Engineer: The target is riboflavin kinase from Candida glabrata: MTVRDVDVPIPEQPGAPYPIVTKCCDIVCGFGRGSSELGIPTANVPVDQLPEVVNKLELGVYFGYAKVTPVAHDLEQVEREDGRVVSYNYGSHLEEDNGDLEVLPVVLSVGKNPFYHNDFKTVEIHILHDFKSTFYGAKIKFNILGYVRPELDYTSKEALIEDIKTDIEISKQVLDTEPYRAHMAELLK

The starting nanobody, numbered sequentially along its chain, is: EVQLVESGGGVVQPGGSLRLSCAASGFTGGFYEESWVRQAPGKGPEWVSSIRGDDGTTLYADSVKGRFTISRDNSKNTLYLQMNSLRPEDTALYYCAKERLTRHGIITYSSQGTLVTVSS

The two are predicted to dock like this:
């Protein structure tokens, strides 16, 4: 499957089950050959820290807003399942004057990671913002405001990259409408 | 869940032929890449052949070109390796590997392997 032929209508305002608003969740590193191998920076959130309704969501691409908060903690090195060592800086390099701490638009995906031969859902969040550093160990509070499309399989990287660009464009356009933008306030509480 | 089951291995005389199959279950979409890999006794894995998901391009290791043919039947979700003019050095455990490409990255699946023995 390499063709985006799904036309999912997006309502003028969030409707059930949206908004789904989270508490502050941990930002953790992803699994082995994840989206970072494709050059797409994402933040992973443990699904057990999310509302139960997330377990009922279809696999696919969603949009919303997020806010990242640094945590006071010593830096540490964490070994991934693939043997790579990842630095956890707990958001100590986030820069307020770069807008890193603002409420920011996100595209997020709900998927499965069969790498461990289990069917746990994963939630990966692509914050639509140019961070200067990683921030594993920081906290993220986010909402899920709508659904873009189901999960798709691709036979080429070019087709995947094109769909990611489309996901971002759709999400930005919808989030920049008043009914959706109003939900940024949920992340300031 | 995605599972790969291969078949078609066995004992064959030099010059003979075998056809290996690798059926996938738990997934009916298109794979990004499908491959055959072999491992001879006491050696590391050796890539044999691949077929690309985007355009169906086939690739072969030099050691098997002209003798082996990779193909797939999408209606049966099955990958094949036709092995002709077999030689004793083709003796190995043969397994298939298939990759899915999603927004979450590349996910690789491998079969357990089927033994091919070429001897008189």
């Amino acid at each position: 499957m390499t063709v985006r032929d799904v036309d999912v209508p997006i309502p003028e305002q969030p409707g059930a089950p949206y908004p789904i608003v989270t508490k502050c969740c941990d930002i953790v590193c992803g699994f082995g050959r994840g989206s970072s191998e494709l050059g797409i920076p994402t933040a992973n959130v443990p699904v057990d820290q999310l509302p139960e309704v997330v377990n009922k969501l279809e696999l696919g691409v969603y949009f919303g807003y997020a806010k990242v908060t640094p945590v006071a903690h010593d830096l540490e090195q964490v070994e991934r399942e693939d043997g790579r060592v990842v630095s956890y800086n707990y958001g100590s390099h986030l820069e307020e004057d770069n807008g890193d701490l603002e409420v920011l638009p996100v595209v997020l995906s709900v998927g499965k990671n069969p790498f461990y031969h289990n069917d746990f859902k994963t939630v990966e969040i692509h914050i639509l913002h140019d961070f200067k550093s990683t921030f594993y160990g920081a906290k993220i509070k986010f909402n899920i405001l709508g659904y873009v499309r189901p999960e798709l399989d691709y036979t080429s990287k070019e087709a995947l990259i094109e769909d990611i660009k489309t996901d971002i464009e759709i999400s930005k356009q919808v989030l920049d409408t008043e009914p959706y933008r109003a939900h940024m306030a949920e992340l300031l509480k | 869940e995605v599972q790969l089951v291969e078949s078609g291995g066995g004992v064959v005389q030099p010059g003979g032929s075998l056809r290996l199959s690798c059926a996938a279950s738990g997934f009916t979409g298109g794979f990004y890449e499908e491959s055959w890999v072999r491992q001879a006794p006491g050696k590391g894995p050796e890539w044999v052949s691949s077929i690309r998901g985007d355009d169906g391009t086939t690739l072969y290791a030099d050691s098997v070109k002209g003798r082996f043919t990779i193909s797939r039947d999408n209606s049966k979700n099955t990958l094949y390796l036709q092995m002709n003019s077999l030689r004793p050095e083709d003796t190995a455990l043969y397994y298939c590997a298939k990759e899915r490409l999603t927004r979450h990255g590349i996910i690789t699946y491998s079969s357990q392997g089927t033994l091919v023995t070429v001897s008189s």

Analyst: All structures here, and all verdicts on whether binding rises, falls or holds, are computed rather than measured.

Engineer: True or false: the candidate with Phe27→His and Tyr32→Gln is predicted to bind less tightly than the starting design.

Analyst: True, far less tightly. Phe27 originally rests against target Asp153, and Tyr32 against target Thr155, Ser156 and Lys157. The candidate cannot be placed reliably, so its contacts are unknown. Losing aromatic packing may be the cause, but neither substitution can be singled out.

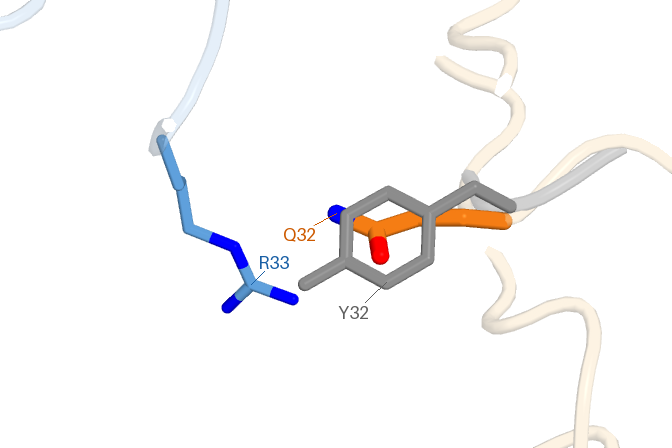
Tyr32→Gln, with the old binder overlaid on the new pose, shows the old side chain in gray, the new in orange and target Arg33 in blue. These views use one predicted model apiece and draw its polar contacts as dashes; the discussion ignores those that don't recur across predictions.

Engineer: Tell me if His104→Thr compromises binding.

Analyst: Yes, predicted binding is compromised. His104 hydrogen-bonds to target Ser109 and Thr122 and also touches Val110, Gly111 and Glu124. Threonine keeps only packing against target Ser109 and Gly111, which suggests the lost polar contacts matter. The starting sequence remains the working design.

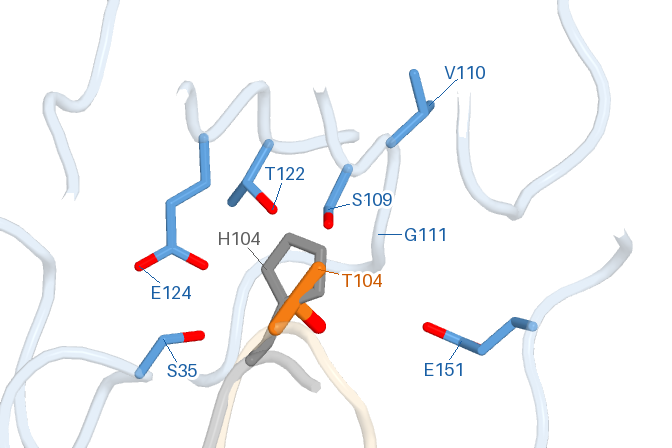
His104→Thr is shown with target Ser109, Gly111, Thr122 and Glu124.

Engineer: What are Asp54→Ser and Arg103→Trp likely to do to binding?

Analyst: They are predicted to enhance it, and both enter the working design. Arg103 forms a salt bridge with target Asp167 but sits near the like charge of target Arg149. Tryptophan avoids that repulsion and spreads across target Val61, Val107, Ser109, Glu124 and Ile164, a partly hydrophobic surface that plausibly suits a large ring. Ser54 touches target Thr155 without the backbone hydrogen bond Asp54 makes there. This pair alone cannot apportion the credit.

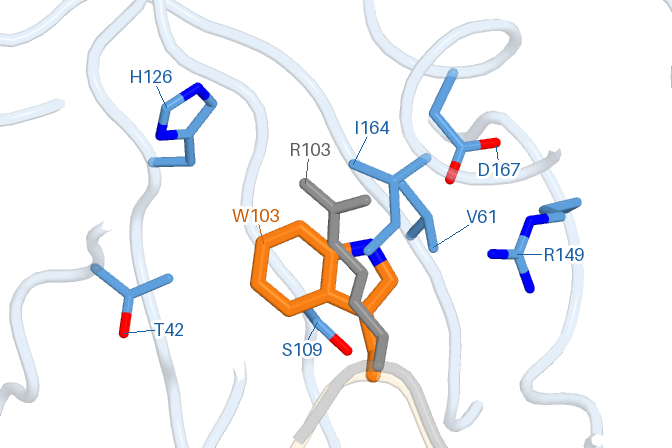
Arg103→Trp is shown with target Val61, Ser109, Arg149, Ile164 and Asp167.

Engineer: What is the expected affinity change for the reversal Trp103→Arg, keeping Ser54?

Analyst: A decrease is expected. Arginine recovers the salt bridge with target Asp167, but gives up most of the ring's packing and again lies near target Arg149. This isolates tryptophan as a real contributor to the predicted gain, and it stays.

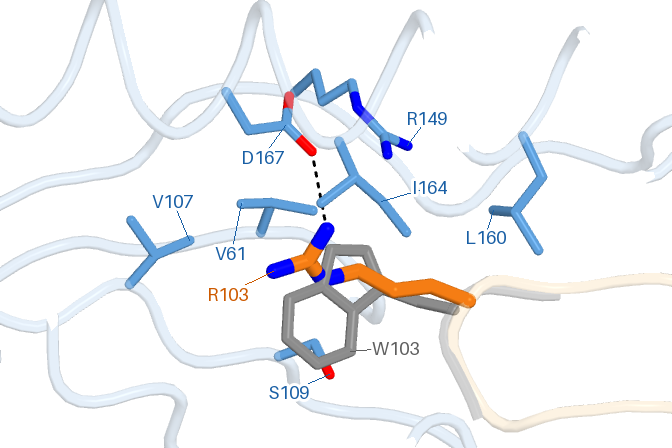
Trp103→Arg is shown with target Val61, Val107, Arg149, Ile164 and Asp167.

Engineer: Do Gly30→Lys and His104→Ser do anything to binding at all?

Analyst: Yes, they strengthen modelled binding, and both are carried forward. Gly30 only grazes the target loop at Asp153 and Thr155, whereas lysine has a side chain to lay against Thr155. Ser104 sheds most of histidine's contacts but keeps a hydrogen bond to target Glu124, and Trp103 gains one to target Asp167. Either substitution could be responsible.

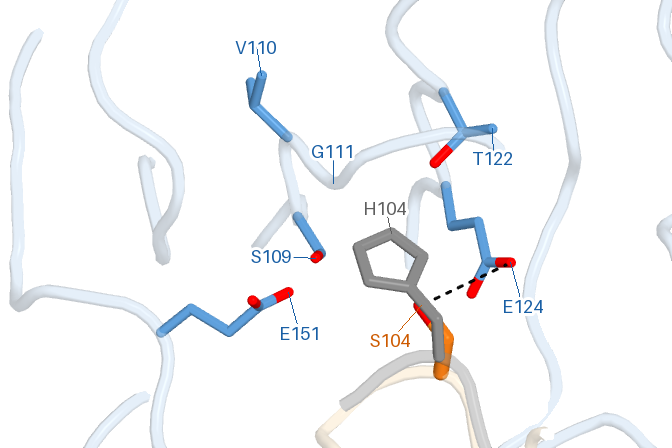
His104→Ser appears among target Ser109, Gly111, Thr122 and Glu124.

Engineer: True or false: the Ile107→Leu candidate binds less tightly than the working design.

Analyst: False; predicted binding is roughly equal. Isoleucine leans on target Pro114, which leucine scarcely reaches. New hydrogen bonds from binder Ile106 and Thr108 to target Arg33 may compensate. The working design keeps Ile107.

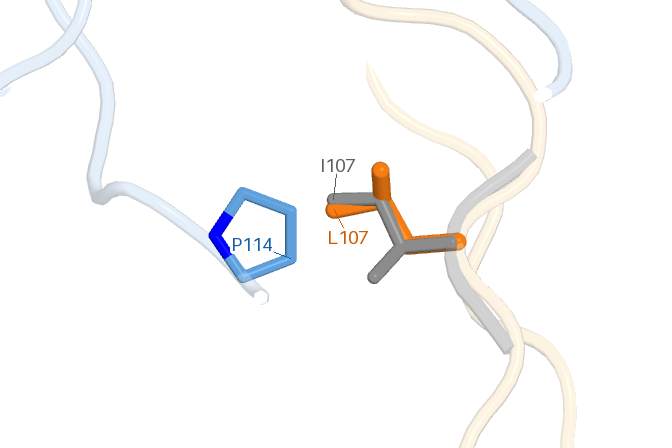
Ile107→Leu appears beside target Pro114.

Engineer: Tell me if Ser54→Ala with Ile107→Tyr compromises binding.

Analyst: No, computed binding is intact, at about the same level. Alanine touches target Thr155 as serine does, so the hydroxyl seems dispensable. Tyrosine keeps the contact with target Pro114 and adds a hydrogen bond to the backbone of target Lys112, while Tyr32 and Trp103 lose some contacts. Neither substitution is adopted.

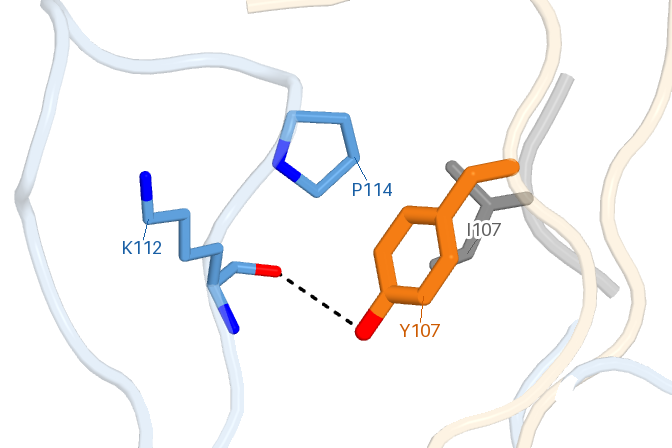
Ile107→Tyr is shown with target Lys112 and Pro114.

Engineer: What are Ser104→Asn and Ile107→Leu likely to do to binding?

Analyst: Likely nothing, by the prediction. Asparagine retains the hydrogen bond to target Glu124 and adds others to Ser109 and Thr122, while leucine takes over the contact with target Pro114. Extra hydrogen bonds need not help, perhaps because polar groups must give up water to form them. The working design is unchanged.

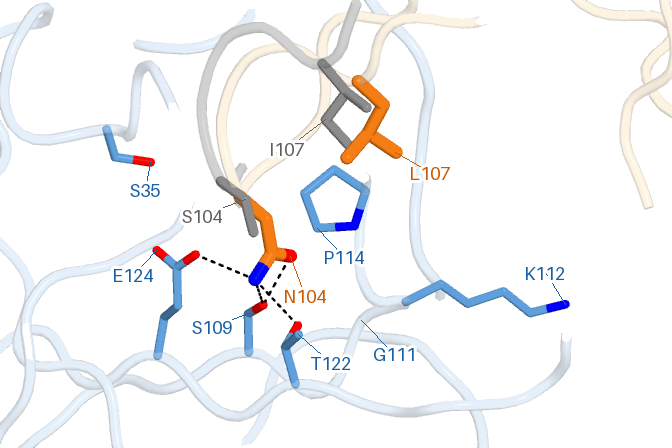
Ser104→Asn and Ile107→Leu are shown with target Ser109, Pro114, Thr122 and Glu124.

Engineer: What is the expected affinity change for Arg100→His with Ser104→Trp?

Analyst: A large predicted decrease. In the working design, Arg100 forms salt bridges with target Glu151 and Asp153, and Ser104 hydrogen-bonds to target Glu124. No trustworthy arrangement emerges for the candidate. The shorter, mostly neutral histidine may forfeit the bridges, and tryptophan may crowd its site, but both explanations are inferences.

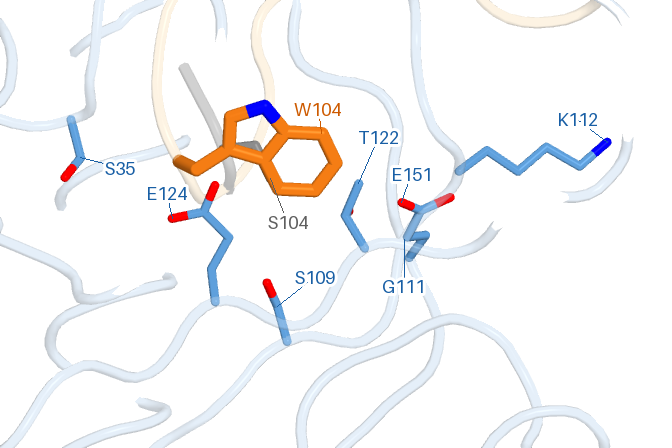
Ser104→Trp is shown with target Ser109, Thr122, Glu124 and Glu151.

Engineer: Do Leu101→Trp and Gly105→Ser do anything to binding at all?

Analyst: Yes, they weaken predicted binding greatly. Leu101 nestles among target Tyr154, Ser156, Lys157 and Leu160. Tryptophan preserves the backbone hydrogen bond to Tyr154 but packs only against Lys157, suggesting a poor fit. Gly105 lightly brushes target Arg33, Gly34 and Ser35, while serine hydrogen-bonds to target Glu124. Losing glycine's flexibility could also cost something. Neither is kept.

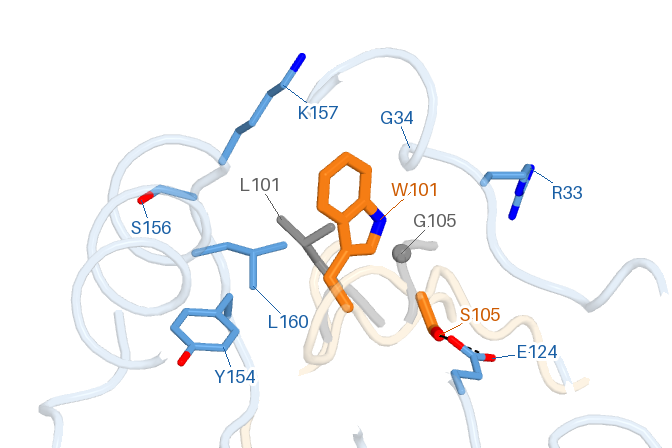
Leu101→Trp and Gly105→Ser appear with target Arg33, Glu124, Tyr154, Lys157 and Leu160.

Engineer: True or false: the Phe27→Lys candidate binds less tightly than the working design.

Analyst: True, it is predicted to bind less tightly. Phenylalanine lies against target Asp153, whereas lysine finds no lasting partner despite its complementary charge. Trp103 also loses contacts with target Val107, His126 and Asp167. A nearby acid does not guarantee a salt bridge.

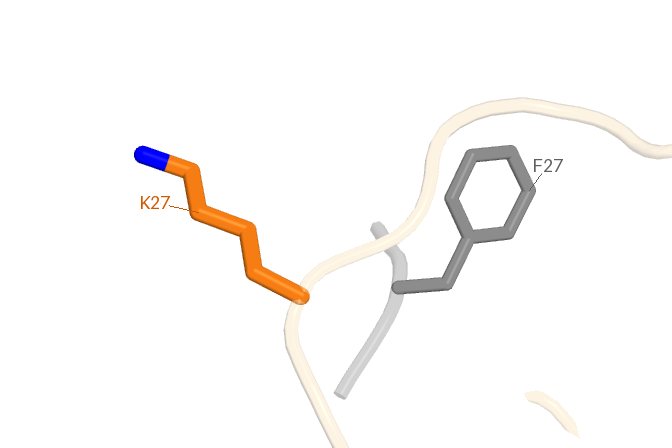
Phe27→Lys is shown with the old binder overlaid on the new pose and no target residue near enough to draw.

Engineer: Tell me if Ser54→His with Arg100→Asn compromises binding.

Analyst: Yes, modelled binding is severely compromised. His54 keeps the contact with target Thr155 and adds Ser156. Asn100 still touches target Asp153, but the salt bridges to it and Glu151 vanish. Both candidates that replace Arg100 fare far worse, pointing to its charge, although each includes another substitution.

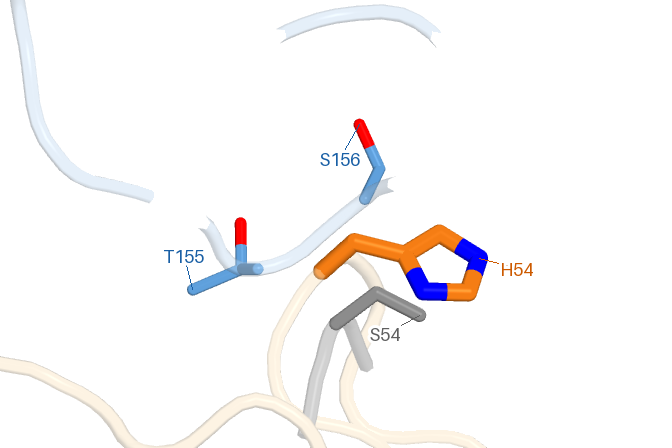
Ser54→His appears beside target Thr155 and Ser156.

Engineer: What are Lys30→Asn and Trp103→Tyr likely to do to binding?

Analyst: Likely nothing; predicted binding is about the same. Tyrosine covers less than tryptophan but still meets target Val61, Val107, Ser109 and Ile164. Asn30 keeps the contact with target Thr155 and adds hydrogen bonds to target Thr2 and the Asp153 backbone. A smaller ring may suffice, or asparagine may offset a loss. Lys30 and Trp103 remain.

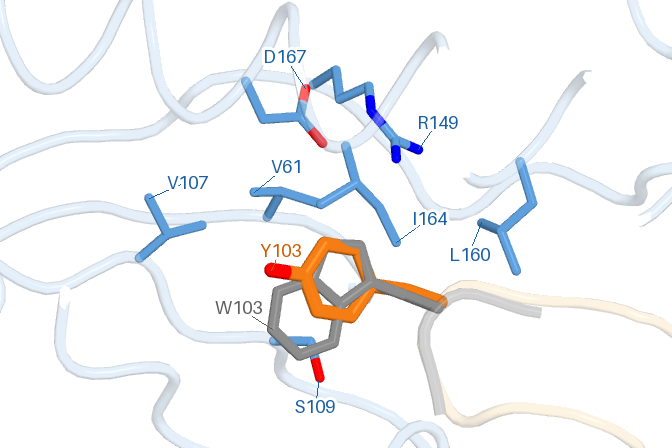
Trp103→Tyr is shown with target Val61, Val107, Ser109 and Ile164.

Engineer: What is the expected affinity change for Trp103→Ser with Ile107→Phe?

Analyst: A decrease is expected. Serine replaces the ring's broad packing with a hydrogen bond to target Arg149. Phe107 extends beyond target Pro114 to Asn113 and Phe115. Since other substitutions at binder position 107 appear neutral, the missing ring at 103 is the likelier cause.

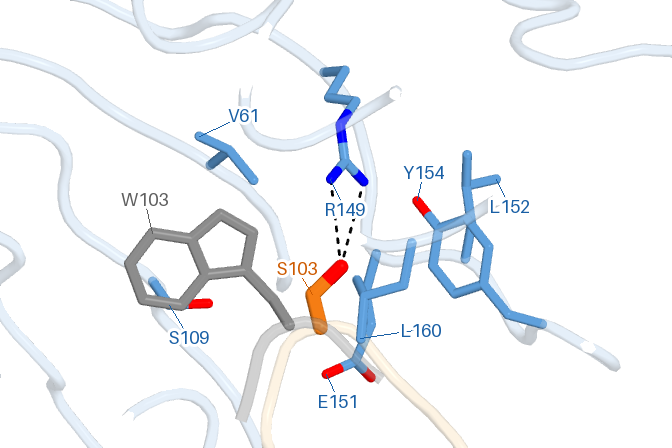
Trp103→Ser is shown with target Val61, Ser109, Arg149 and Glu151.

Engineer: Does Glu33→Gly in the binder do anything to binding at all?

Analyst: Yes, it strengthens predicted binding and joins the working design. Neither glutamate nor glycine makes a persistent target contact, so direct contacts don't explain the gain. Nearby, binder Thr28 and Lys30 engage target Asp153 as Phe27 lets go, which may mean the binder loop settles differently.

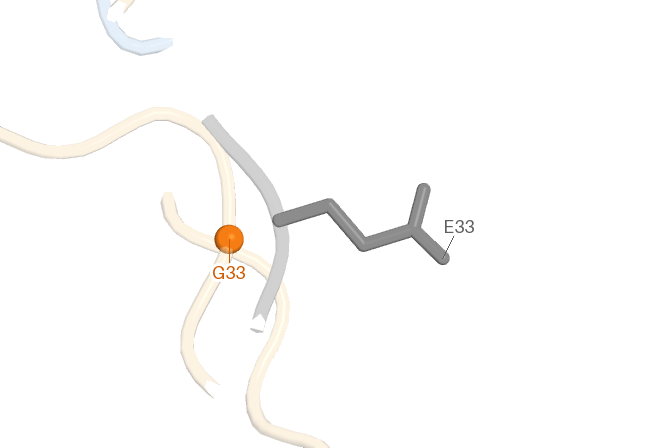
Glu33→Gly is shown with no target residue close enough to draw.

Engineer: True or false: the Ser104→Glu candidate binds less tightly than this working design.

Analyst: False; computed binding is roughly equal. Glutamate exchanges serine's hydrogen bond to target Glu124 for one to target Ser109. It also lies near the negative charges of target Glu124 and Glu151, a repulsion that the new bond and packing may offset. Ser104 stays.

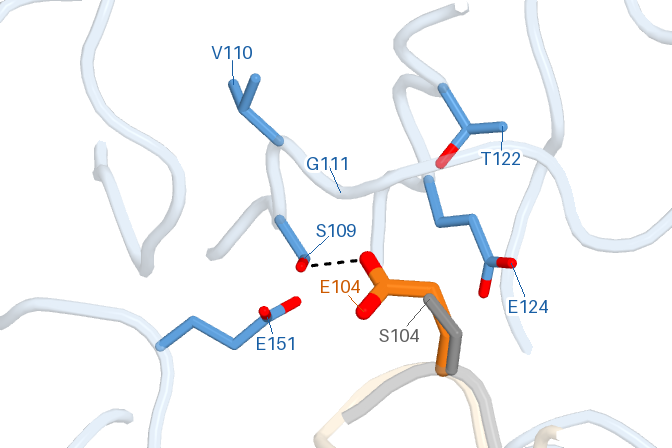
Ser104→Glu appears among target Ser109, Glu124 and Glu151.

Engineer: Tell me if Lys30→Asp with Gly53→Thr compromises binding.

Analyst: Yes, predicted binding suffers. Lys30 touches target Asp153 and Thr155, while aspartate keeps only Thr155, which Thr53 now meets more fully than glycine does. Thr28 loses its hydrogen bond to target Asp153, and Arg100 its bridge to target Glu151. Negative charge beside this acidic loop is a plausible cause, though threonine may contribute.

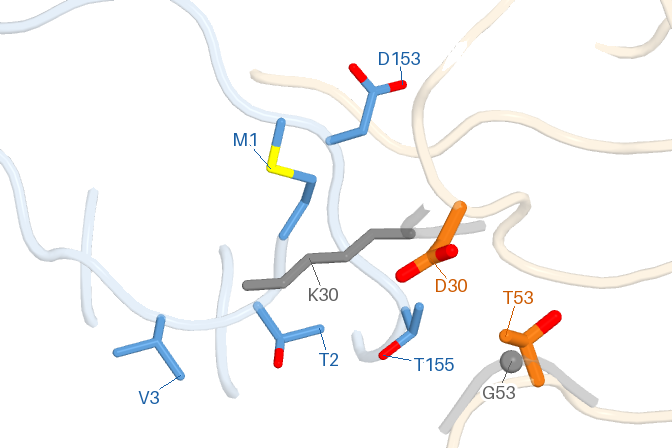
Lys30→Asp and Gly53→Thr are shown with target Thr2, Asp153 and Thr155.

Engineer: What are Tyr32→Leu and Trp103→Arg likely to do to binding?

Analyst: They are predicted to diminish it sharply. Tyr32 normally rests on target Ser156 and Lys157, and Trp103 on target Thr42, Val61, Ser109 and Ile164. The candidate's placement is too uncertain to assign contacts. Arginine alone is unfavorable in an earlier design, and removing the tyrosine ring may compound that.

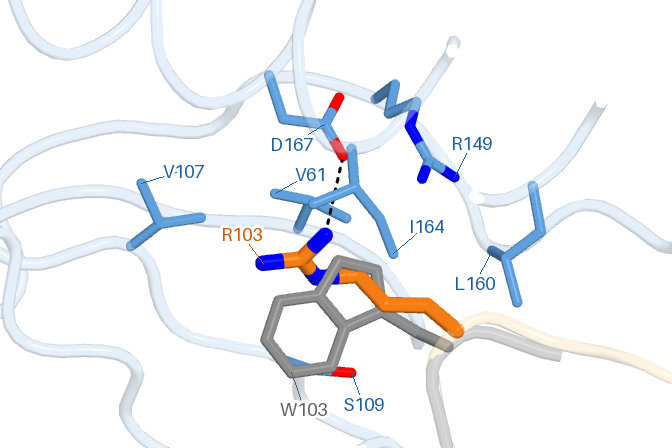
Trp103→Arg is shown with target Val61, Ser109, Arg149 and Ile164.

Engineer: Which design comes out best overall?

Analyst: The one carrying Gly30→Lys, Glu33→Gly, Asp54→Ser, Arg103→Trp and His104→Ser. It is predicted to bind far better than the start, with moderate confidence in the modelled interface. Its sequence is: EVQLVESGGGVVQPGGSLRLSCAASGFTGKFYGESWVRQAPGKGPEWVSSIRGSDGTTLYADSVKGRFTISRDNSKNTLYLQMNSLRPEDTALYYCAKERLTWSGIITYSSQGTLVTVSS

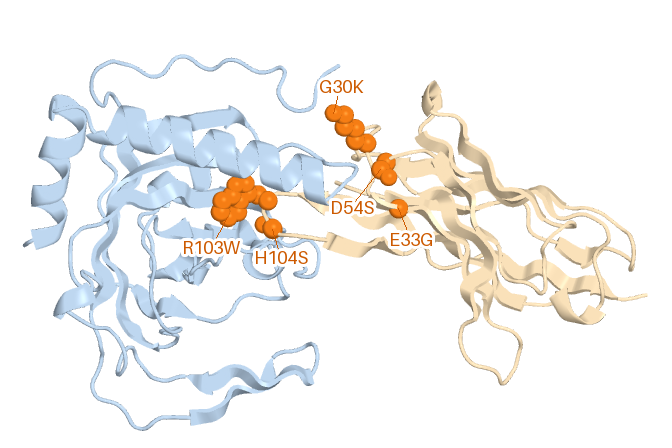
The whole final complex shows the target in pale blue, the binder in pale orange and side chains that differ from the start as orange spheres.

Engineer: What does this target want from a binder?

Analyst: The predictions favor an aromatic ring at binder position 103, with tryptophan best supported, against target Val61, Ser109 and Ile164. They also favor a hold on the target stretch from Glu151 to Leu160. There Arg100 supplies positive charge, Leu101 a snug aliphatic fit and Tyr32 aromatic packing, although the evidence for those three comes from paired substitutions. Nearby in the binder, phenylalanine is preferred to lysine at 27 and glycine to glutamate at 33, while lysine or asparagine appears acceptable at 30.

Binder position 104 accommodates serine, asparagine or glutamate, each making a hydrogen bond. Threonine makes none and fares worse than histidine in the starting design. Position 107 tolerates leucine or tyrosine, and 54 alanine, without evident gain. The predictions argue against arginine at 103 and, less directly, against serine there, losing the charge at 100, tryptophan at 101 or 104, and aspartate at 30 beside the target's acidic loop.